# Side-chain requirements for a minibinder against a Bacteroidales helix-turn-helix regulator

A surface that mixes tyrosine rings and aliphatic groups with glutamine amides poses a double problem: a binder must cover the nonpolar atoms while leaving the polar ones with hydrogen-bond partners. The site considered here, on a helix-turn-helix transcriptional regulator from Bacteroidales, is such a surface. All structures and binding effects described below are computed predictions rather than measurements.

Target sequence, possibly one domain of the protein: MMLRVQEICKQQGITMQDLAKRMGVTYQALYAAVSGNPTIGKLGEIAKALGVGITDLLNEDKEENAITCPHCGKKIKLEKGE

Starting minibinder, 93 residues: STLRRALRELRAMGRSILRKRMSLDDILWAAMGHIVSVAKASGSKKDLDAPMAAEERFFERVAARYKKGEISYTEMVNILVSNHAKRLRDIVN

Folding the sequences together gives this model.
Amino acid sequence: MMLRVQEICKQQGITMQDLAKRMGVTYQALYAAVSGNPTIGKLGEIAKALGVGITDLLNEDKEENAITCPHCGKKIKLEKGE
Amino acid sequence: STLRRALRELRAMGRSILRKRMSLDDILWAAMGHIVSVAKASGSKKDLDAPMAAEERFFERVAARYKKGEISYTEMVNILVSNHAKRLRDIVN
């Protein structure tokens, strides 16, 4: 499972050091969580500190239910009968 | 040896940082990852909290000098690489 934490931090214009401070943890504790297998509770803390949902932290590879827009690269969900 | 390989990796990292003009945030993250990687490769069972905290503190001091215009980007990277090399010796030994 790869986490999009650094990507979201970059999008928000904050550093990983800033995120650690928001969460009240050391930089190394954040490094371990992001690079390893964090608990659901830890994911919730990270998501809350970033103002996103837990699902926004997850790298979603939904192969059959999405196509990639060739022009902009966005994922477009495929609708089944609706 | 483990140390020799780690120092080769560090020199390559330094060249890559300079070539790509990596952000300060990305430099710190890469440095921390390298500490963890080298400790694992050396078979160290030591707690990494102290060396990682020391790396962060030194980084903050040097990055502040760069942001103030006291040193160039290249000088900052060279200073960080030199200090990181000293830390690798402590981790491996």
């Amino acid at each position: 499972m790869m986490l999009r934490v650094q990507e979201i931090c970059k999008q928000q214009g904050i550093t990983m050091q800033d995120l650690a401070k928001r969460m009240g943890v050391t930089y190394q504790a954040l490094y371990a969580a992001v690079s390893g297998n964090p608990t659901i509770g830890k994911l919730g803390e990270i998501a809350k500190a970033l103002g996103v949902g837990i699902t926004d932290l997850l790298n979603e590879d939904k192969e059959e239910n999405a196509i990639t827009c060739p022009h902009c690269g966005k994922k477009i969900k495929l609708e089944k009968g609706e | 040896s483990t140390l020799r390989r780690a120092l080769r990796e560090l020199r390559a990292m330094g060249r890559s940082i300079l070539r790509k003009r990596m952000s300060l945030d990305d430099i710190l993250w890469a440095a921390m990852g390298h500490i963890v990687s080298v400790a694992k490769a050396s078979g160290s069972k030591k707690d990494l909290d102290a060396p990682m905290a020391a790396e962060e503190r030194f980084f903050e001091r040097v990055a502040a000098r760069y942001k103030k215009g006291e040193i160039s980007y290249t000088e900052m990277v060279n200073i960080l690489v030199s200090n990181h090399a000293k830390r690798l010796r402590d981790i491996v030994n």

Binder helix 2 presents D25, L28, W29, M32 and V36 to the target, and helix 3 presents D49, M52, E56 and E60. Each candidate is built from, and compared with, the current lead, initially the starting design.

## 1. A39H and R87I

Under the A39H and R87I swaps, interaction with the target is predicted to be favoured. Neither position, in binder helices 2 and 4 respectively, touches the target consistently before or after. The contacts therefore leave the gain unexplained, and neither swap can be credited alone. Both are carried forward in the current lead.

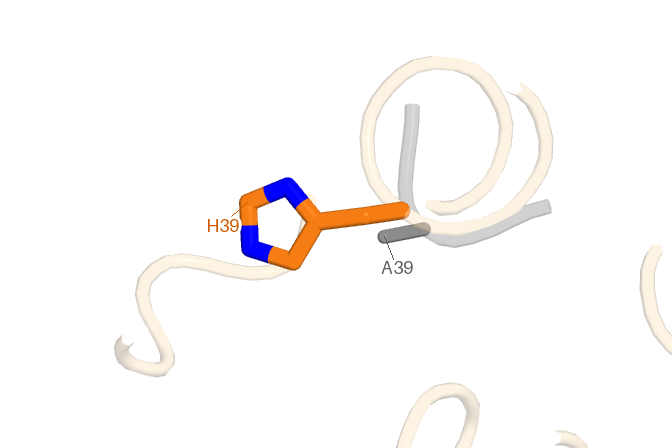
The A39H swap, with the old side chain gray and the new one orange; target residues, blue in close-ups, are too distant to appear here. Each close-up shows one of several predicted models, with close polar atoms joined by dashes; some don't hold up in repeat predictions, and the text doesn't count them.

## 2. M32A

For the M32A candidate, predicted binding deteriorates. M32, in binder helix 2, lies against target Y27 and Y31, whereas alanine reaches only Y27. Packing is also lost between binder D25 and target M16, and between binder M52 and target Y31. The long methionine, which is retained, seems both to cover the rings and to help seat other interface residues.

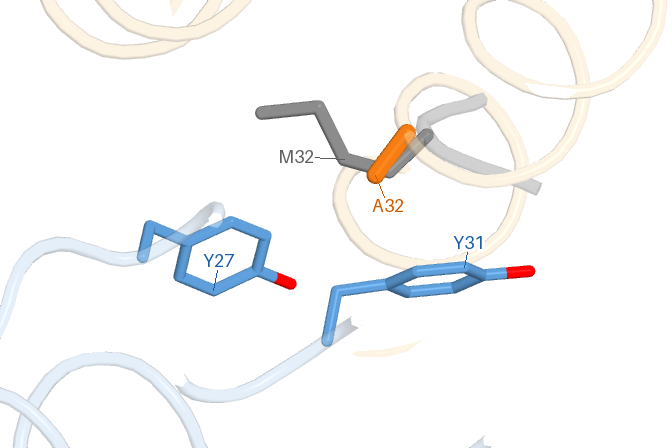
The M32A swap beside target Y27 and Y31.

## 3. S16E

With S16E in place, the binder appears to match the current lead in predicted binding. Neither serine nor glutamate at this helix 1 position keeps contact with the target, which plausibly explains why the added charge matters little. The swap is not kept.

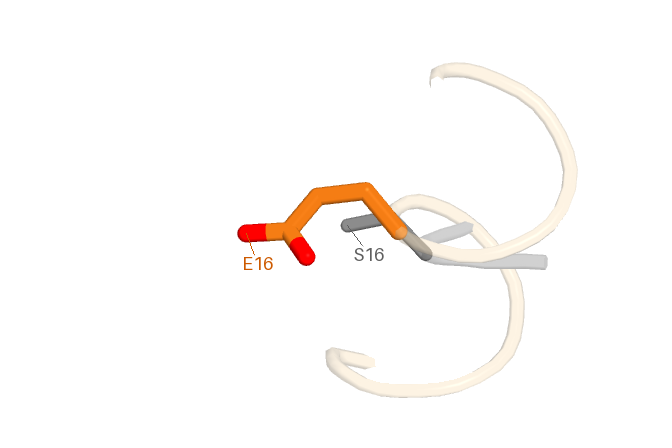
The S16E swap, with no target residue near enough to draw.

## 4. L28T

The L28T candidate's predicted affinity sinks far below that of the current lead. L28, in binder helix 2, rests against target Q17 and Y27; with threonine, no reliable bound arrangement emerges. A shorter, more polar side chain probably cannot fill the same space, and leucine stays.

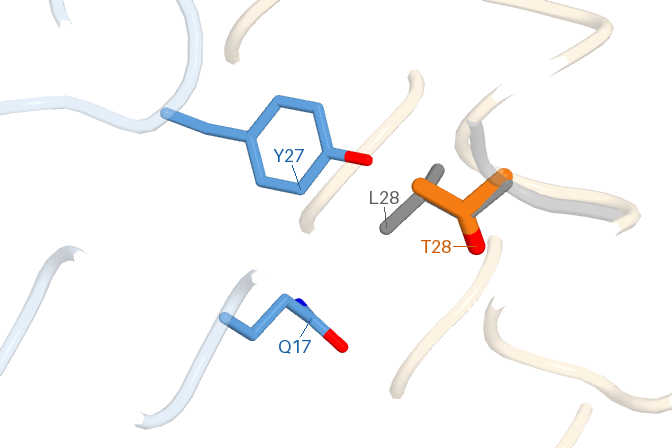
L28T superimposed on the current lead's pose, with target Q17 and Y27.

## 5. D25E and W29Q

Under D25E and W29Q, interaction is predicted to be strongly disfavoured. In binder helix 2, D25 contacts target T15 and M16 and hydrogen-bonds to the M16 backbone. Binder W29 hydrogen-bonds to target Q6 and nestles among Q6, M16, Y27, Y31 and V34. The candidate cannot be placed with confidence and is dropped. Glutamate may overshoot the backbone, and glutamine lacks the broad indole face, but these effects are not separated.

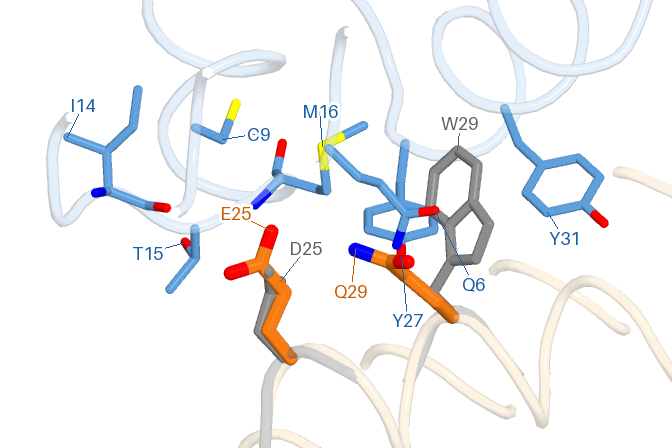
D25E and W29Q overlaid on the current lead's pose, near target residues including Q6, T15, M16, Y27 and Y31.

## 6. M52E

For the M52E candidate, computed binding deteriorates sharply. M52, in binder helix 3, sits against target Q28 and Y31, while the glutamate variant has no dependable modelled position. Withdrawing a carboxylate from water to cover a tyrosine ring is probably costly. The current lead stands.

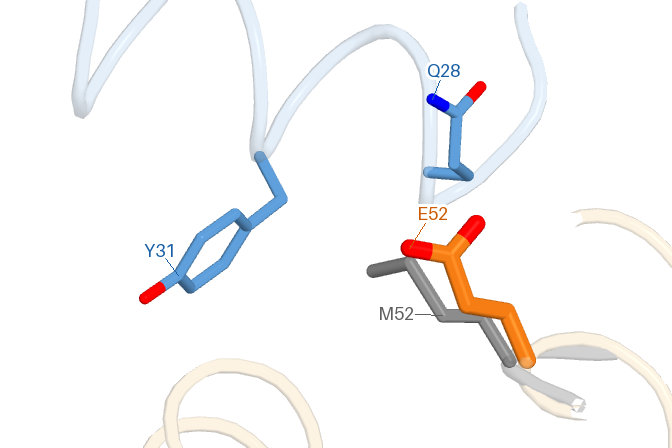
M52E laid over the current lead's pose, beside target Q28 and Y31.

## 7. M52I

With M52I in place, the binder is predicted to underperform the current lead by a wide margin. Isoleucine is nonpolar, yet it yields no convincing complex and is not adopted. Hydrophobicity alone thus seems insufficient: fitting against target Q28 and Y31 may require methionine's flexible, unbranched chain.

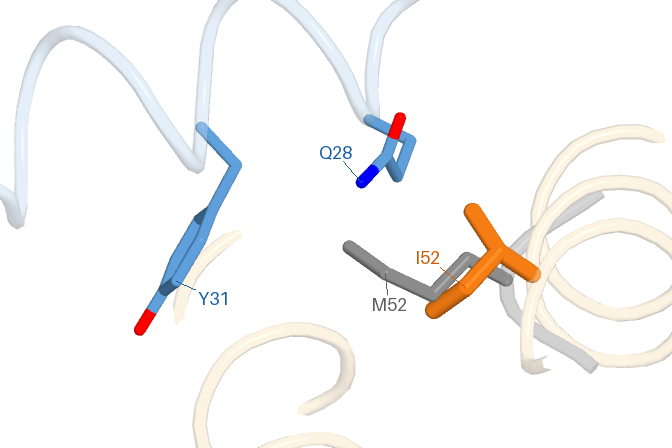
M52I superimposed on the current lead's pose, with target Q28 and Y31.

## 8. M52R

The M52R candidate's expected affinity falls far below that of the current lead. Its placement is uncertain, so no new contacts can be assigned. Arginine is long and flexible, but its bulky, charged tip probably suits the space beside target Q28 and Y31 poorly. Methionine remains.

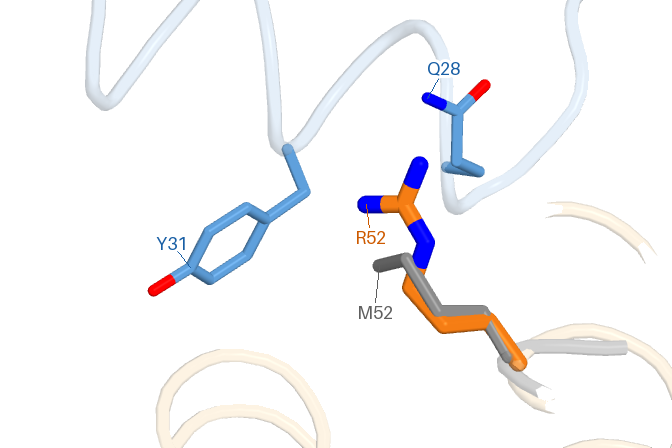
M52R overlaid on the current lead's pose, near target Q28 and Y31.

## 9. D25A and M32R

Under D25A and M32R, the modelled interaction is heavily disfavoured. Alanine cannot reproduce the aspartate's hydrogen bond to the target M16 backbone, and arginine brings charge to where methionine covers target Y27 and Y31. Either could explain why no trustworthy complex is obtained, and neither is kept.

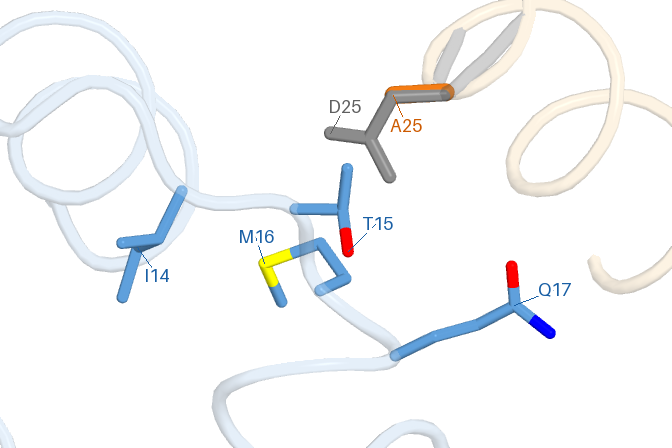
D25A laid over the current lead's pose, with target I14, T15, M16 and Q17.

## 10. D49N and M52E

For the candidate with D49N and M52E, predicted binding worsens greatly. D49, in binder helix 3, only grazes target Q28 in the current lead, while binder M52 meets both Q28 and Y31. As with M52E alone, the bound geometry is unresolved, suggesting that removing a nearby negative charge cannot compensate for the glutamate. The pair is discarded.

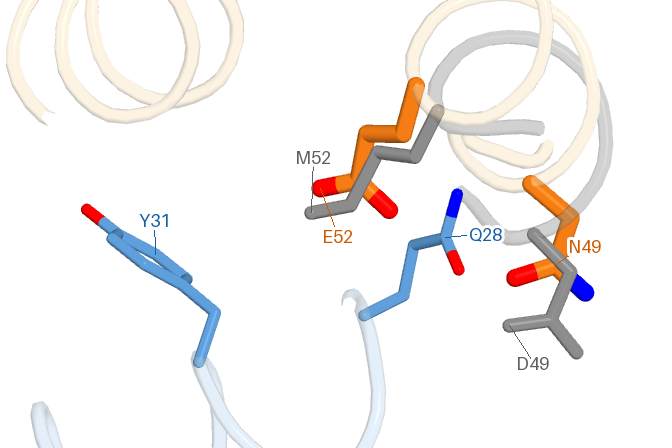
D49N and M52E beside target Q28 and Y31.

## 11. D25H and W29M

With D25H and W29M in place, the binder is expected to bind far more weakly than the current lead. It finds no well-defined position and is set aside. Histidine may fit poorly against the target M16 backbone, while methionine offers neither tryptophan's flat surface nor its hydrogen-bond donor for target Q6. Their separate costs are unknown.

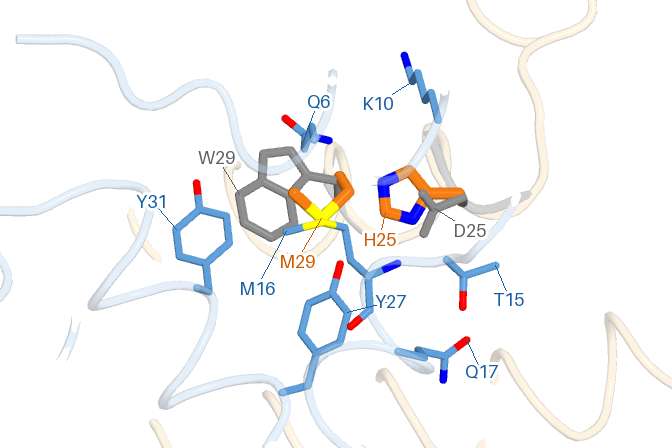
D25H and W29M superimposed on the current lead's pose, near target residues including Q6, T15, M16, Y27 and Y31.

## 12. L28V and F59W

The computed affinity of the L28V and F59W candidate drops far below that of the current lead. Valine may be too short to replace leucine against target Q17 and Y27. F59, in binder helix 3, merely brushes Q17, and a larger ring might crowd the region. Without a credible complex, both explanations remain open; neither swap advances.

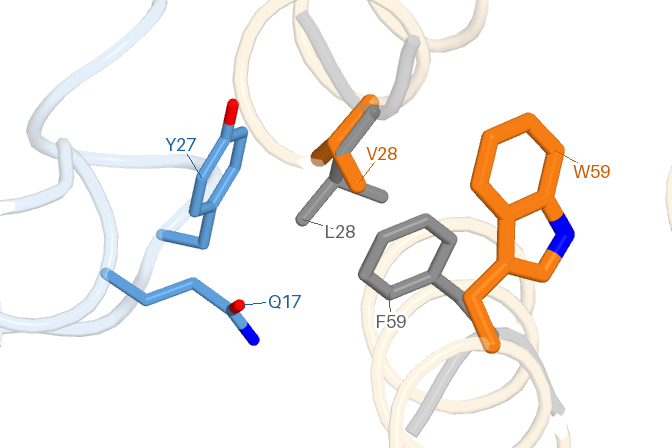
L28V and F59W overlaid on the current lead's pose, with target Q17 and Y27.

## 13. D25Q

Under D25Q, interaction is predicted to be strongly disfavoured. Changing this position alone is enough to leave the binding geometry uncertain. Aspartate's short, charged side chain probably accepts a hydrogen bond from the target M16 backbone in a way that the longer, neutral glutamine cannot match. D25 is retained.

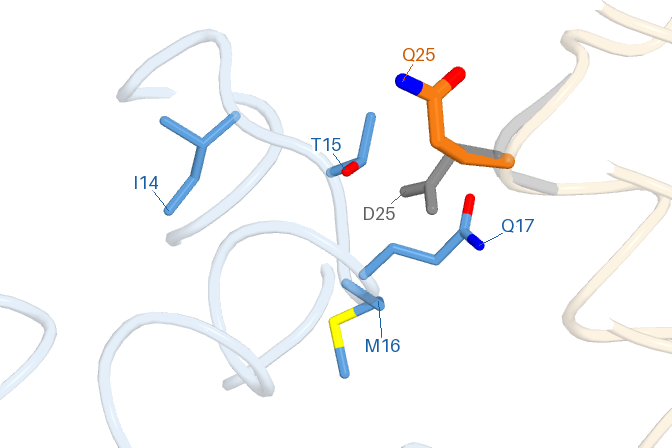
D25Q laid over the current lead's pose, beside target I14, T15, M16 and Q17.

## 14. E60N

For the E60N candidate, predicted binding improves greatly. Both glutamate and asparagine at this helix 3 position hydrogen-bond to target Q17. Elsewhere, the backbone of binder D49 regains a hydrogen bond to target Q28 seen in the starting design. The shorter, neutral amide may cost less to desolvate or let the helix settle more favourably. E60N joins the current lead.

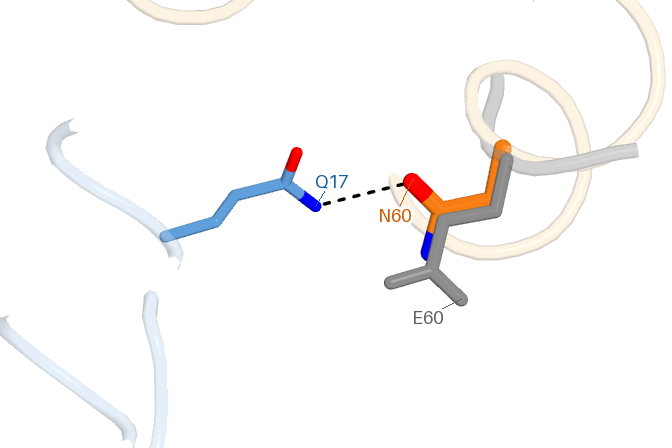
The E60N swap beside target Q17.

## 15. E56V and F59Y

With E56V and F59Y in place, the binder is predicted to fall far short of the current lead. In helix 3, valine keeps the glutamate's packing against target Y27 but loses its hydrogen bond to Q17, which residue 59 still only skims. Binder D49 gains a hydrogen bond to target Q28, yet binder D25 loses its bond and packing with target M16, and binder V36 leaves target Y31. The pair may shift the whole interface, and is not kept.

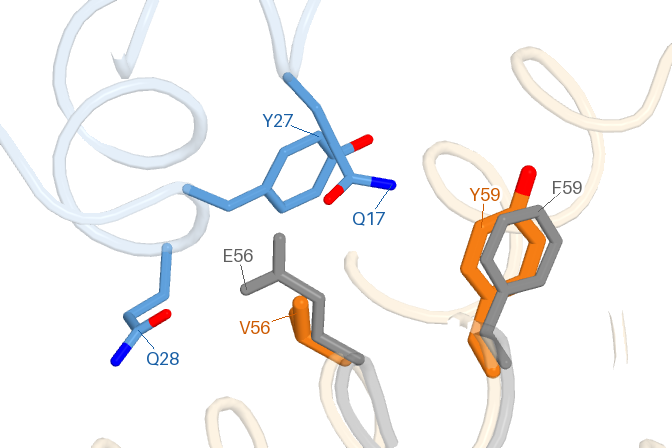
E56V and F59Y with target Q17, Y27 and Q28.

## 16. N60R

The N60R candidate's modelled affinity sinks far below that of the current lead. Asparagine hydrogen-bonds to target Q17, whereas the arginine variant cannot be positioned reliably. Since glutamate also makes that bond, arginine's length, positive charge or inability to accept a hydrogen bond may be responsible. Asparagine stays.

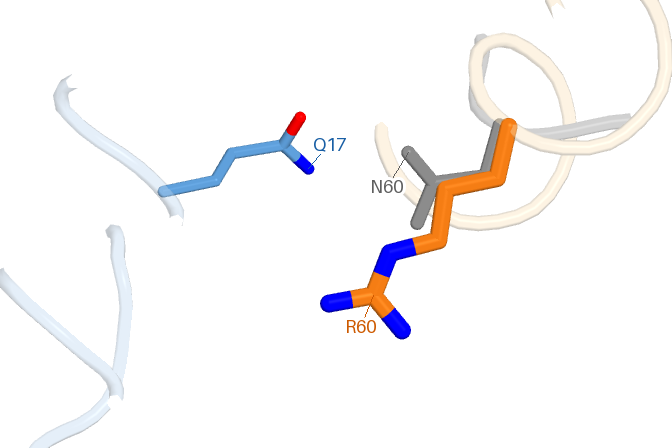
N60R superimposed on the current lead's pose, beside target Q17.

## What the target asks of a binder

The best design is candidate 14, which carries A39H, E60N and R87I and is predicted to bind far better than the start, with a confidently modelled interface.

Final sequence: STLRRALRELRAMGRSILRKRMSLDDILWAAMGHIVSVHKASGSKKDLDAPMAAEERFFNRVAARYKKGEISYTEMVNILVSNHAKILRDIVN

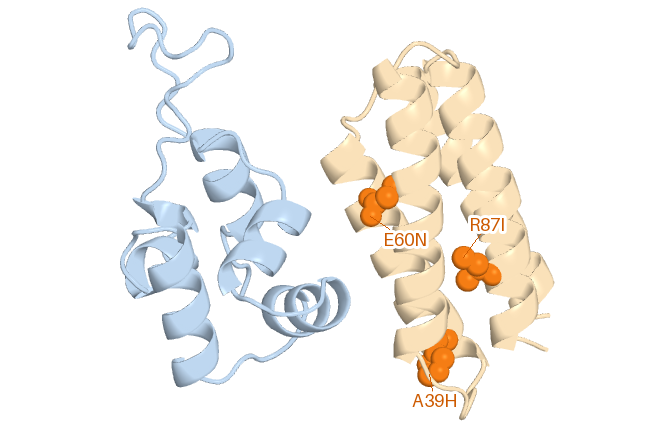
The final complex, with the target pale blue, the binder pale orange and side chains that differ from the start as orange spheres.

The predictions favour a largely nonpolar centre of binder L28, W29, M32, V36 and M52 over target Y27 and Y31. Shape appears to matter alongside polarity: leucine is preferred to threonine at 28, methionine to alanine at 32, and methionine to branched or charged replacements at 52. The contacts support a broad, hydrogen-bonding ring at 29, although tryptophan is only replaced in paired swaps.

Around this centre, the favoured binder offers a short carboxylate at 25 to the target M16 backbone, with glutamate at 56 and a small neutral amide at 60 for target Q17. The final model also links the binder D49 backbone to target Q28, and binder D26 to target K10 through a salt bridge. Binder H39 and I87 help as a pair, for reasons the contacts do not reveal. Overall, the predictions argue against shortening or charging the central side chains, replacing aspartate at 25, or placing arginine at 60.